# Designing a minibinder for an SMI1/KNR4 family protein

Our target is an SMI1/KNR4 family protein from Bacteroidota.

Target sequence: MNQIEFIPLIEPATKKGKESDTILSGTSLSNADDWYNYRKSEIEKNYTNFPEPIRKDVYQYKLFDISLEDLERVIKLHIGDTDINESISLFGGYAISKDGTIELFPQCCGLLEEIQIWKSILLEDFEEFYLSEGHPSPLIKRRGREIIIYCKDEFETFYPITIKEEIRLDYKDTKTAFIKLINELKEFSIKLDTLSDKFKTQNLSKIMIWGNNYKV

Starting binder: MTKEELYEIMREARERYPRISEDALELMEEMIDAGAMPGEIADALMEVSPYGAVAFMRVFQEWRHR

Computed backbone of the complex, before any changes:
């Protein structure tokens, strides 16, 4: 496989509160298998037929692999008791695959509305930006015919630790992949918006994917 | 990063994101006073106020990257 892909990922919500009483019981996490099994157990308690994570050691799931039934539950837990029209987008972000290897993963506290920040690569005068939604935040920089993603932070380590400190992508190929992502998200938004009435909104996908304030 | 800088970040977050709950602000103050790192503050906020976690991290990242 010989191409660049953006893969939308989510970090699904689970019921809070139980962790104070039970499961941190655990074990502080001594290894990746313990975390995987814990997360799998929480997923099975909250969802019907959730896919496997994008990677065993990463708590992020392909948006497009999640059934609408389970996504409805993800959204319900995400908004909790709050007004959906005041909600932030779903947690997650966009992985970048290069020739079948995932080079970049969303970091903690990332959001699907980061799509609005990534759009900067489409500007003719694009020079650089940080993804400010998660932590740590990579620096994306134009270098001639390349985009270089710098995954280095003064205070924090990027996860998983296999992420290279510099990711080099062909600029034209990256723009092509990003336009493909936009079209895929538009198609997915149509499906997601069929749930809008259940949440008493007309713009479910605008809130959950594109960001409530995307016009800003 | 100093406690004073983190308090400035918290105050800016409060001003720009007025829906941050008082519980979230109290947690920020407690953790700043305890010497927590910004990422630790955000991770704790995710359990109480995901909106507050996002607001805090947006302002922090702006501060460090300006």
């Amino acid at each position: 496989m010989n191409q660049i892909e953006f893969i939308p990922l989510i970090e699904p919500a689970t019921k809070k509160g139980k962790e104070s009483d039970t499961i941190l019981s655990g074990t502080s996490l001594s290894n990746a298998d313990d975390w995987y099994n814990y997360r799998k157990s929480e997923i099975e308690k909250n969802y019907t037929n959730f896919p496997e994570p994008i990677r065993k050691d990463v708590y992020q799931y392909k948006l497009f692999d999640i059934s609408l039934e389970d996504l409805e539950r993800v959204i319900k837990l995400h908004i909790g008791d709050t007004d959906i029209n005041e909600s932030i987008s779903l947690f997650g972000g966009y992985a970048i695959s290069k020739d079948g290897t995932i080079e970049l993963f969303p970091q903690c506290c990332g959001l699907l509305e980061e799509i609005q920040i990534w759009k900067s690569i489409l500007l003719e005068d694009f020079e650089e930006f940080y993804l400010s939604e998660g932590h740590p935040s990579p620096l994306i920089k134009r270098r001639g015919r390349e985009i270089i993603i710098y995954c280095k932070d003064e205070f924090e380590t990027f996860y998983p630790i296999t992420i290279k400190e510099e990711i080099r992508l062909d600029y034209k190929d990256t723009k092509t992949a990003f336009i493909k992502l936009i079209n895929e998200l538009k198609e997915f938004s149509i499906k997601l918006d069929t749930l809008s009435d259940k949440f008493k909104t007309q713009n479910l996908s605008k809130i959950m994917i594109w960001g409530n304030n995307y016009k800003v | 990063m100093t406690k004073e800088e983190l308090y400035e970040i918290m105050r800016e977050a409060r001003e720009r994101y007025p829906r941050i709950s008082e519980d979230a602000l109290e947690l920020m103050e407690e953790m700043i006073d305890a010497g927590a790192m910004p990422g630790e503050i955000a991770d704790a906020l995710m359990e109480v106020s995901p909106y507050g976690a996002v607001a805090f991290m947006r302002v922090f990242q702006e501060w460090r990257h300006r």

Every structure and outcome here is a computed prediction about the binding interface, and none is measured.

## Helix 4 and its neighbours

Let's begin with G39S/P50L/V54A. Introducing it into the binder lowers its predicted affinity compared with the starting design, our baseline. In that design, the binder's Pro50 rests on the target's Phe91, and Val54 on Phe91 and Leu111. Two replacements therefore reshape one hydrophobic patch, but the mutant cannot be placed reliably, so the cause stays open.

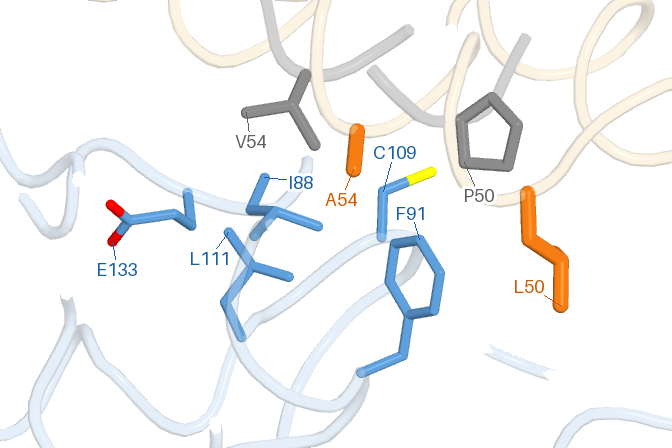
V54A and P50L near the target's Phe91 and Leu111, with old side chains gray, new ones orange and target residues blue. Each close-up shows one of several predicted models, with close polar atoms joined by dashes; the description keeps to bonds found in a majority of the models.

With R16E/H65R, affinity will probably stay put. Binder position 16 has no lasting contact with either charge. Arg65 lies against the target's Tyr130, as histidine did, and adds a hydrogen bond to its Ser137 without evident benefit. We keep the baseline.

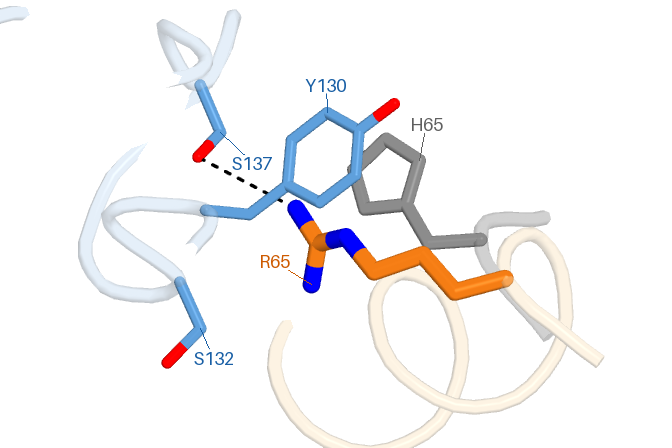
H65R with the target's Tyr130, Ser132 and Ser137.

The predicted outcome for M46S/Y51S/R58Y is a large loss. In the baseline, the binder's Met46 covers the target's Phe91 and Cys109, Tyr51 grazes its Ile88, and Arg58 forms salt bridges with its Glu113 and Glu133. No dependable pose emerges, but serine offers little hydrophobic surface and tyrosine has no positive charge, so either may matter.

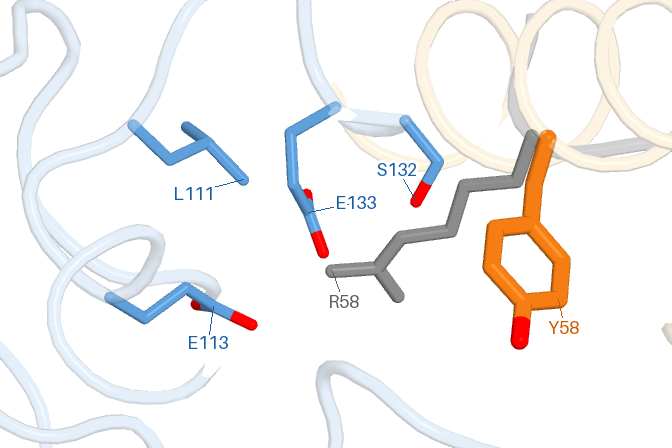
R58Y near the target's Glu113 and Glu133.

Under V54A/M57F, binding is predicted to be strongly disfavoured. The binder's Met57 ordinarily leans on the target's His135, and a rigid ring may fit there less easily than a flexible chain. With position 54 also changed and the pose uncertain, that remains a guess.

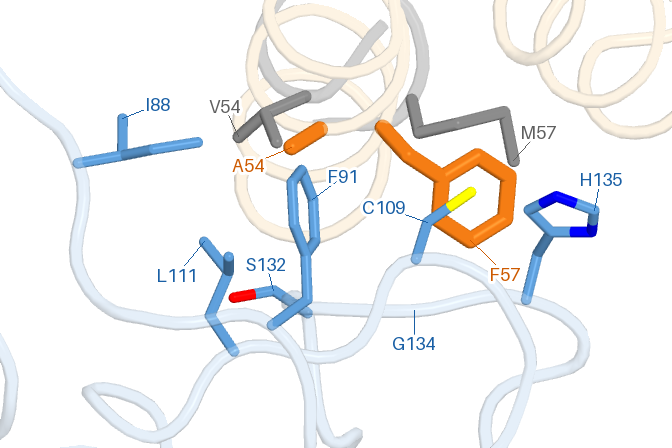
V54A and M57F near the target's Phe91, Leu111 and His135.

## Around the target's His135

Modeling suggests that, upon D43R/Q61H/H65R, the binder gains affinity. Asp43 had a hydrogen bond to the target's His135. Arg43 lies along both His135 and Cys108 and forms a salt bridge with the target's Glu156, so a positive charge plausibly suits this spot. His61 preserves glutamine's contacts with the target's Ser132 and Gly134 backbone, and Arg65 stays on Tyr130. We can't divide the credit, and all three enter the baseline.

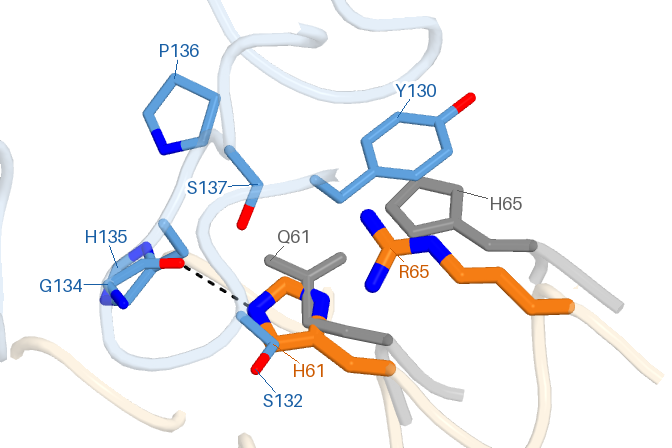
Q61H and H65R with the target's Tyr130, Ser132 and Gly134.

Once M37D/G39D/H61R is made, the binder is expected to grip far more loosely than the baseline. Its placement is doubtful, so we reason from the old contacts. The binder's Met37 sat on the target's Phe155, a poor partner for aspartate, and Gly39 skirted the target's Glu156, which could repel another acid. Arg61 may also disturb histidine's fit at Ser132 and Gly134.

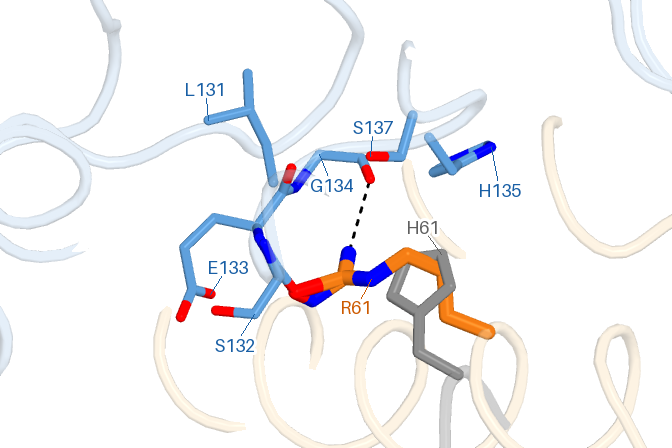
H61R near the target's Ser132, Gly134 and His135.

Introducing R43L/V48I/R65E sharply lowers predicted affinity and leaves no trustworthy pose. The binder's Val48 had no regular partner. Leu43 cannot keep the salt bridge to the target's Glu156, and Glu65 reverses the charge beside its Tyr130. Making the binder more negative may be unhelpful against this acidic surface.

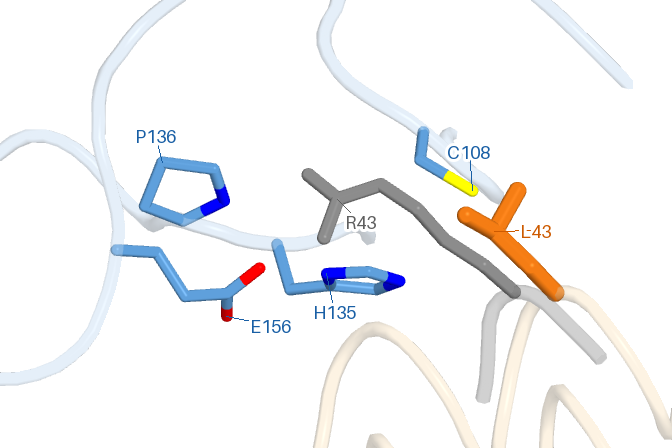
R43L near the target's Cys108, His135 and Glu156.

## The edges of the interface

In the event of M10Y/S49D, affinity will probably increase. Neither binder position touches the target consistently, before or after. The binder's Tyr51 now settles against the target's Ile88, but the contacts don't explain how the replacements help. Both are carried forward.

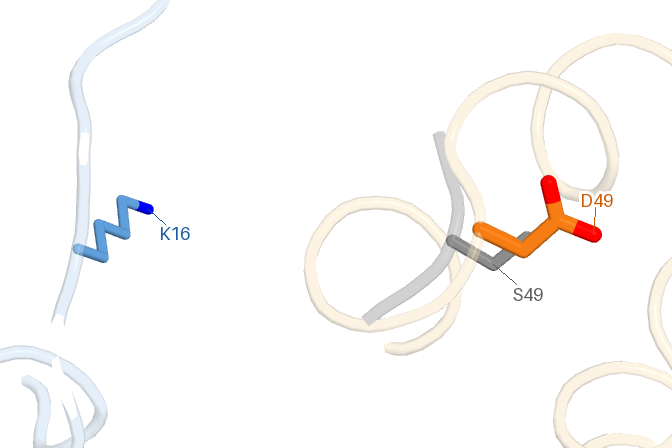
S49D with the target's Lys16.

For E47L/R64F, the computed outcome is a heavy loss against the baseline. The binder's Glu47 paired with the target's Lys16, while Arg64 paired with its Asp153 and lay against its Phe155. The new pose is unresolved, but neither hydrophobic replacement can form a salt bridge, which is a plausible cost.

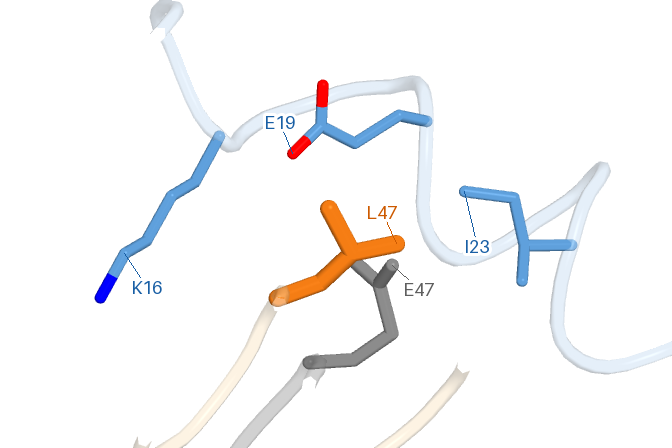
E47L near the target's Lys16, Glu19 and Ile23.

Under R19N/R64L, the modelled interaction is strongly disfavoured, and here we can see what goes. The binder's Arg19 had a salt bridge to the target's Glu86, which the shorter, neutral asparagine hardly reaches. Leu64 keeps the target's Phe155 but gives up Asp153, and the binder's Glu47 loses its bridge too. Hydrophobic contact alone apparently doesn't make up for these charge pairs.

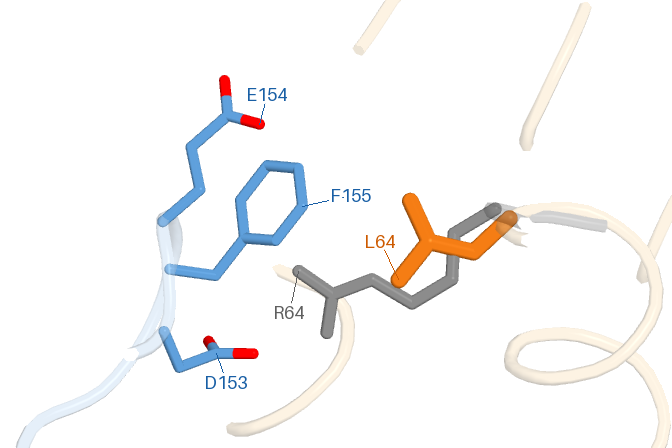
R64L with the target's Asp153, Glu154 and Phe155.

Upon R19K/G39K, modeling suggests that the binder loses much of its affinity, with no convincing pose. Lys19 keeps the charge but may not reproduce arginine's fit against the target's Glu86. Lys39 puts a long side chain where glycine had none, possibly crowding the target's His135.

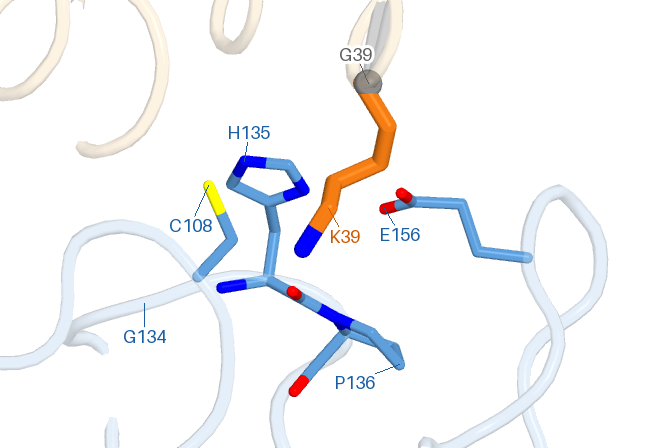
G39K near the target's His135 and Glu156, with the mutant laid onto the earlier design's pose.

Once R16E/F56L/F60Y is made, the binder is predicted to grip more tightly than the baseline. Binder positions 16 and 56 have no persistent contacts either way, and Tyr60 touches the target's Phe155 less than phenylalanine did. Elsewhere, the binder's Met46 gains contact and a backbone hydrogen bond with the target's Glu19, and Pro50 meets its Lys18, while Glu47 and Tyr51 lose their partners. The benefit may be indirect. This mutant becomes the baseline.

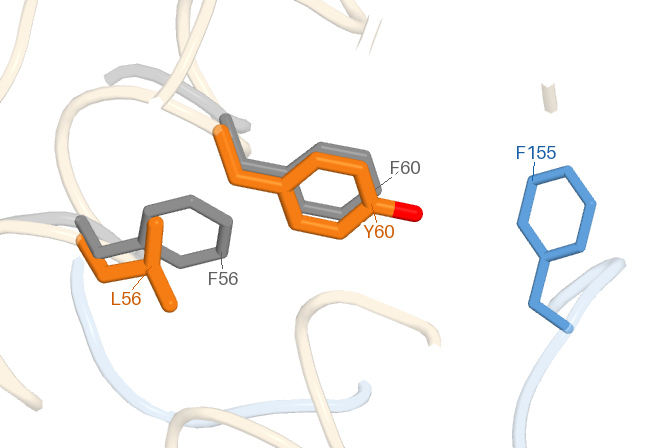
F60Y and F56L with the target's Phe155.

## Helices 3 and 4 and the flanking contacts

Introducing A44M/V54A raises predicted affinity, and the binder shifts on the target. Met44 reaches the target's Thr22, where alanine had no stable contact. Ala54 leaves the target's Phe91 and Leu111 for Ile88 and Tyr214, with a backbone hydrogen bond to the latter. The binder's Glu16 now meets the target's Lys215, and Tyr17 meets both Tyr214 and Lys215, although Arg43 loses His135 and Glu156.

Notice that V54A also appeared in two unsuccessful mutants. A small side chain may permit this new seating, but its value seems to depend on its company. We carry both replacements forward.

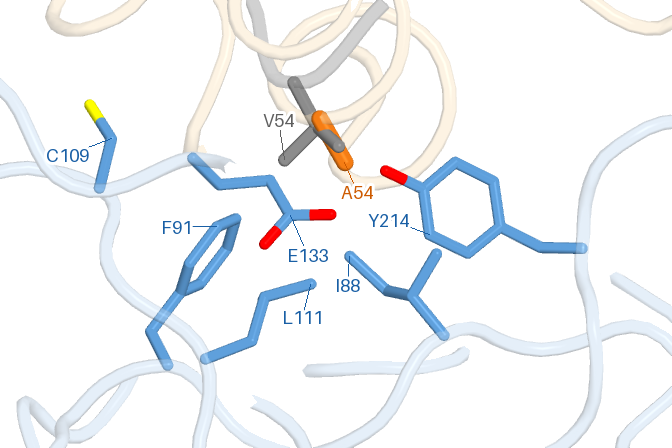
V54A with the target's Ile88, Phe91, Leu111 and Tyr214.

With E16R/R19Q/G39S, affinity will probably fall steeply. Arg16 only brushes the target's Lys215, perhaps because like charges repel. Gln19 still hydrogen bonds to the target's Glu86, but loses arginine's salt bridge and its bonds to the Glu86 and Val216 backbones. Ser39 trades glycine's backbone bond to the target's His135 for packing there and a bond to Glu156, which evidently doesn't rescue the mutant.

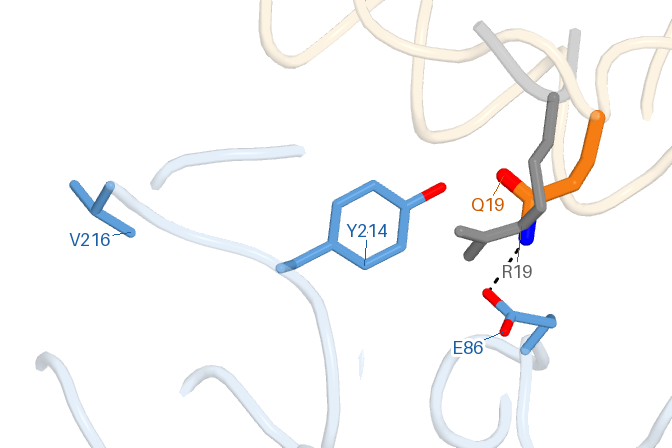
R19Q with the target's Glu86, Tyr214 and Val216.

The predicted outcome for R64K/R65N is a large loss relative to the baseline. Yet Lys64 retains the target's Asp153 and Phe155, and Asn65 retains its Tyr130. Farther away, the binder's Arg19 lets go of the target's Val216, and Pro50 of its Ile88. Arginine's broad, flat tip may seat the helix better, but the local contacts don't account for so large a drop.

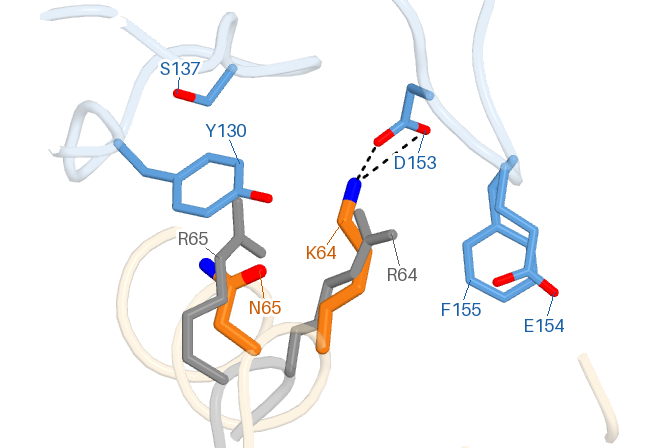
R64K and R65N with the target's Tyr130, Asp153 and Phe155.

Under A54L/R64S, binding is expected to be heavily disfavoured. The pose moves, with Leu54 on the target's Phe91 and Leu111, where valine used to sit. The binder's Glu16 and Tyr17 come away from the target's Tyr214 and Lys215 region, suggesting that bulk at position 54 opposes that seating. Ser64 also loses both Asp153 and Phe155, so either replacement could be responsible.

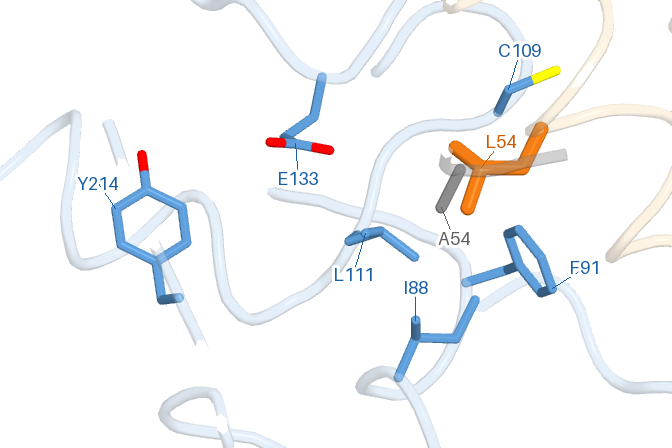
A54L with the target's Ile88, Phe91, Leu111 and Tyr214.

Modeling suggests a severe loss of affinity upon A42G/M57P/Y60F, and offers no reliable pose. The binder's Ala42 and Tyr60 made only glancing contacts, whereas Met57 lay against the target's Glu133 and His135. Glycine tends to loosen helices and proline to kink them, so the binder's own shape may suffer.

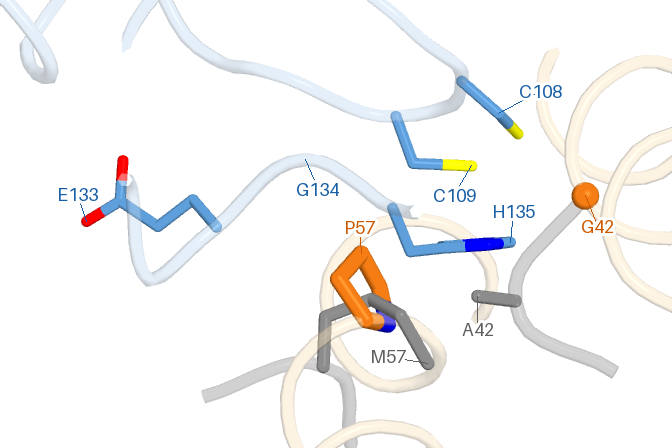
M57P and A42G near the target's Cys109, Glu133 and His135.

Once M44A/P50S/R58E is made, the binder is predicted to hold far more weakly than the baseline, and its position is unclear. Ala44 probably falls short of the target's Thr22, and Ser50 offers a polar group to its hydrophobic Ile88 and Phe91. Arg58 bridged the target's Glu113 and Glu133 and hydrogen bonded to its Tyr214. A glutamate there would likely repel both acids.

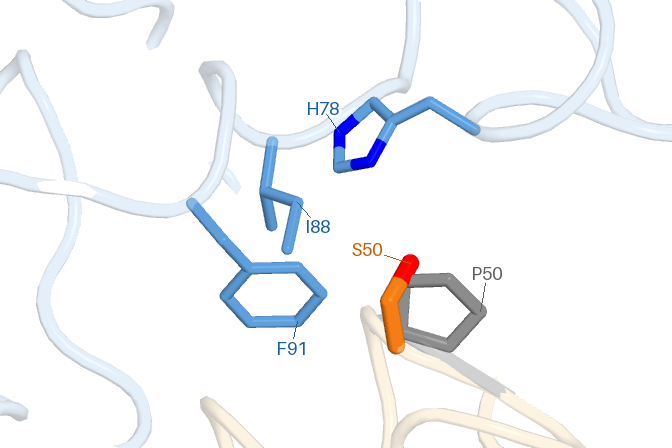
P50S near the target's His78, Ile88 and Phe91, with the mutant laid onto the earlier design's pose.

## What this target wants

The best design is the baseline reached with A44M/V54A. It is predicted to bind far better than the start, with a confidently modelled interface.

Final binder: MTKEELYEIYREAREEYPRISEDALELMEEMIDAGAMPGEIARMLMEVDPYGAAALMRVYHEWRRR

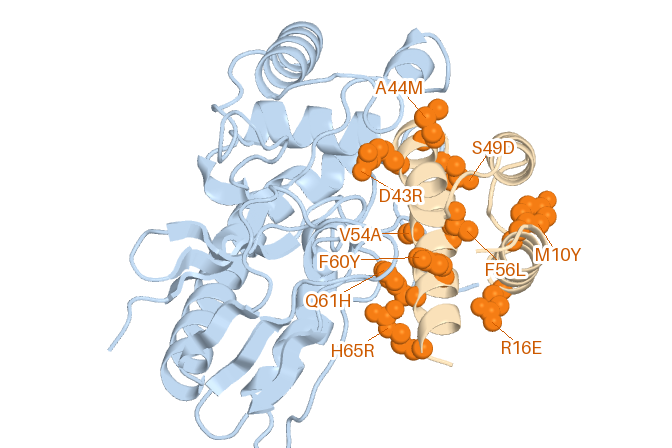
The whole final complex, with the target pale blue, the binder pale orange and side chains that differ from the start as orange spheres.

Every mutant combines replacements, so these preferences are inferences. The predictions favor arginine at binder positions 19, 58 and 64, facing the target's Glu86, its Glu113 and Glu133, and its Asp153, respectively. Every mutant that replaces one of them fares much worse, even with lysine.

In the centre, they favor nonpolar binder residues: Met46 and Pro50 over the target's Phe91, Met57 against its His135, and a small Ala54 by its Ile88 and Tyr214, accompanied by Met44 on Thr22. Around that centre, they favor Glu16 and Tyr17 by the target's Lys215, Met37 on Phe155, Arg43 on Cys108, His61 along Ser132 to His135, and Arg65 on Tyr130.

They argue against adding a side chain at binder Gly39, placing acids opposite the target's glutamates, swapping the central nonpolar residues for serine, or putting proline in the middle of helix 4.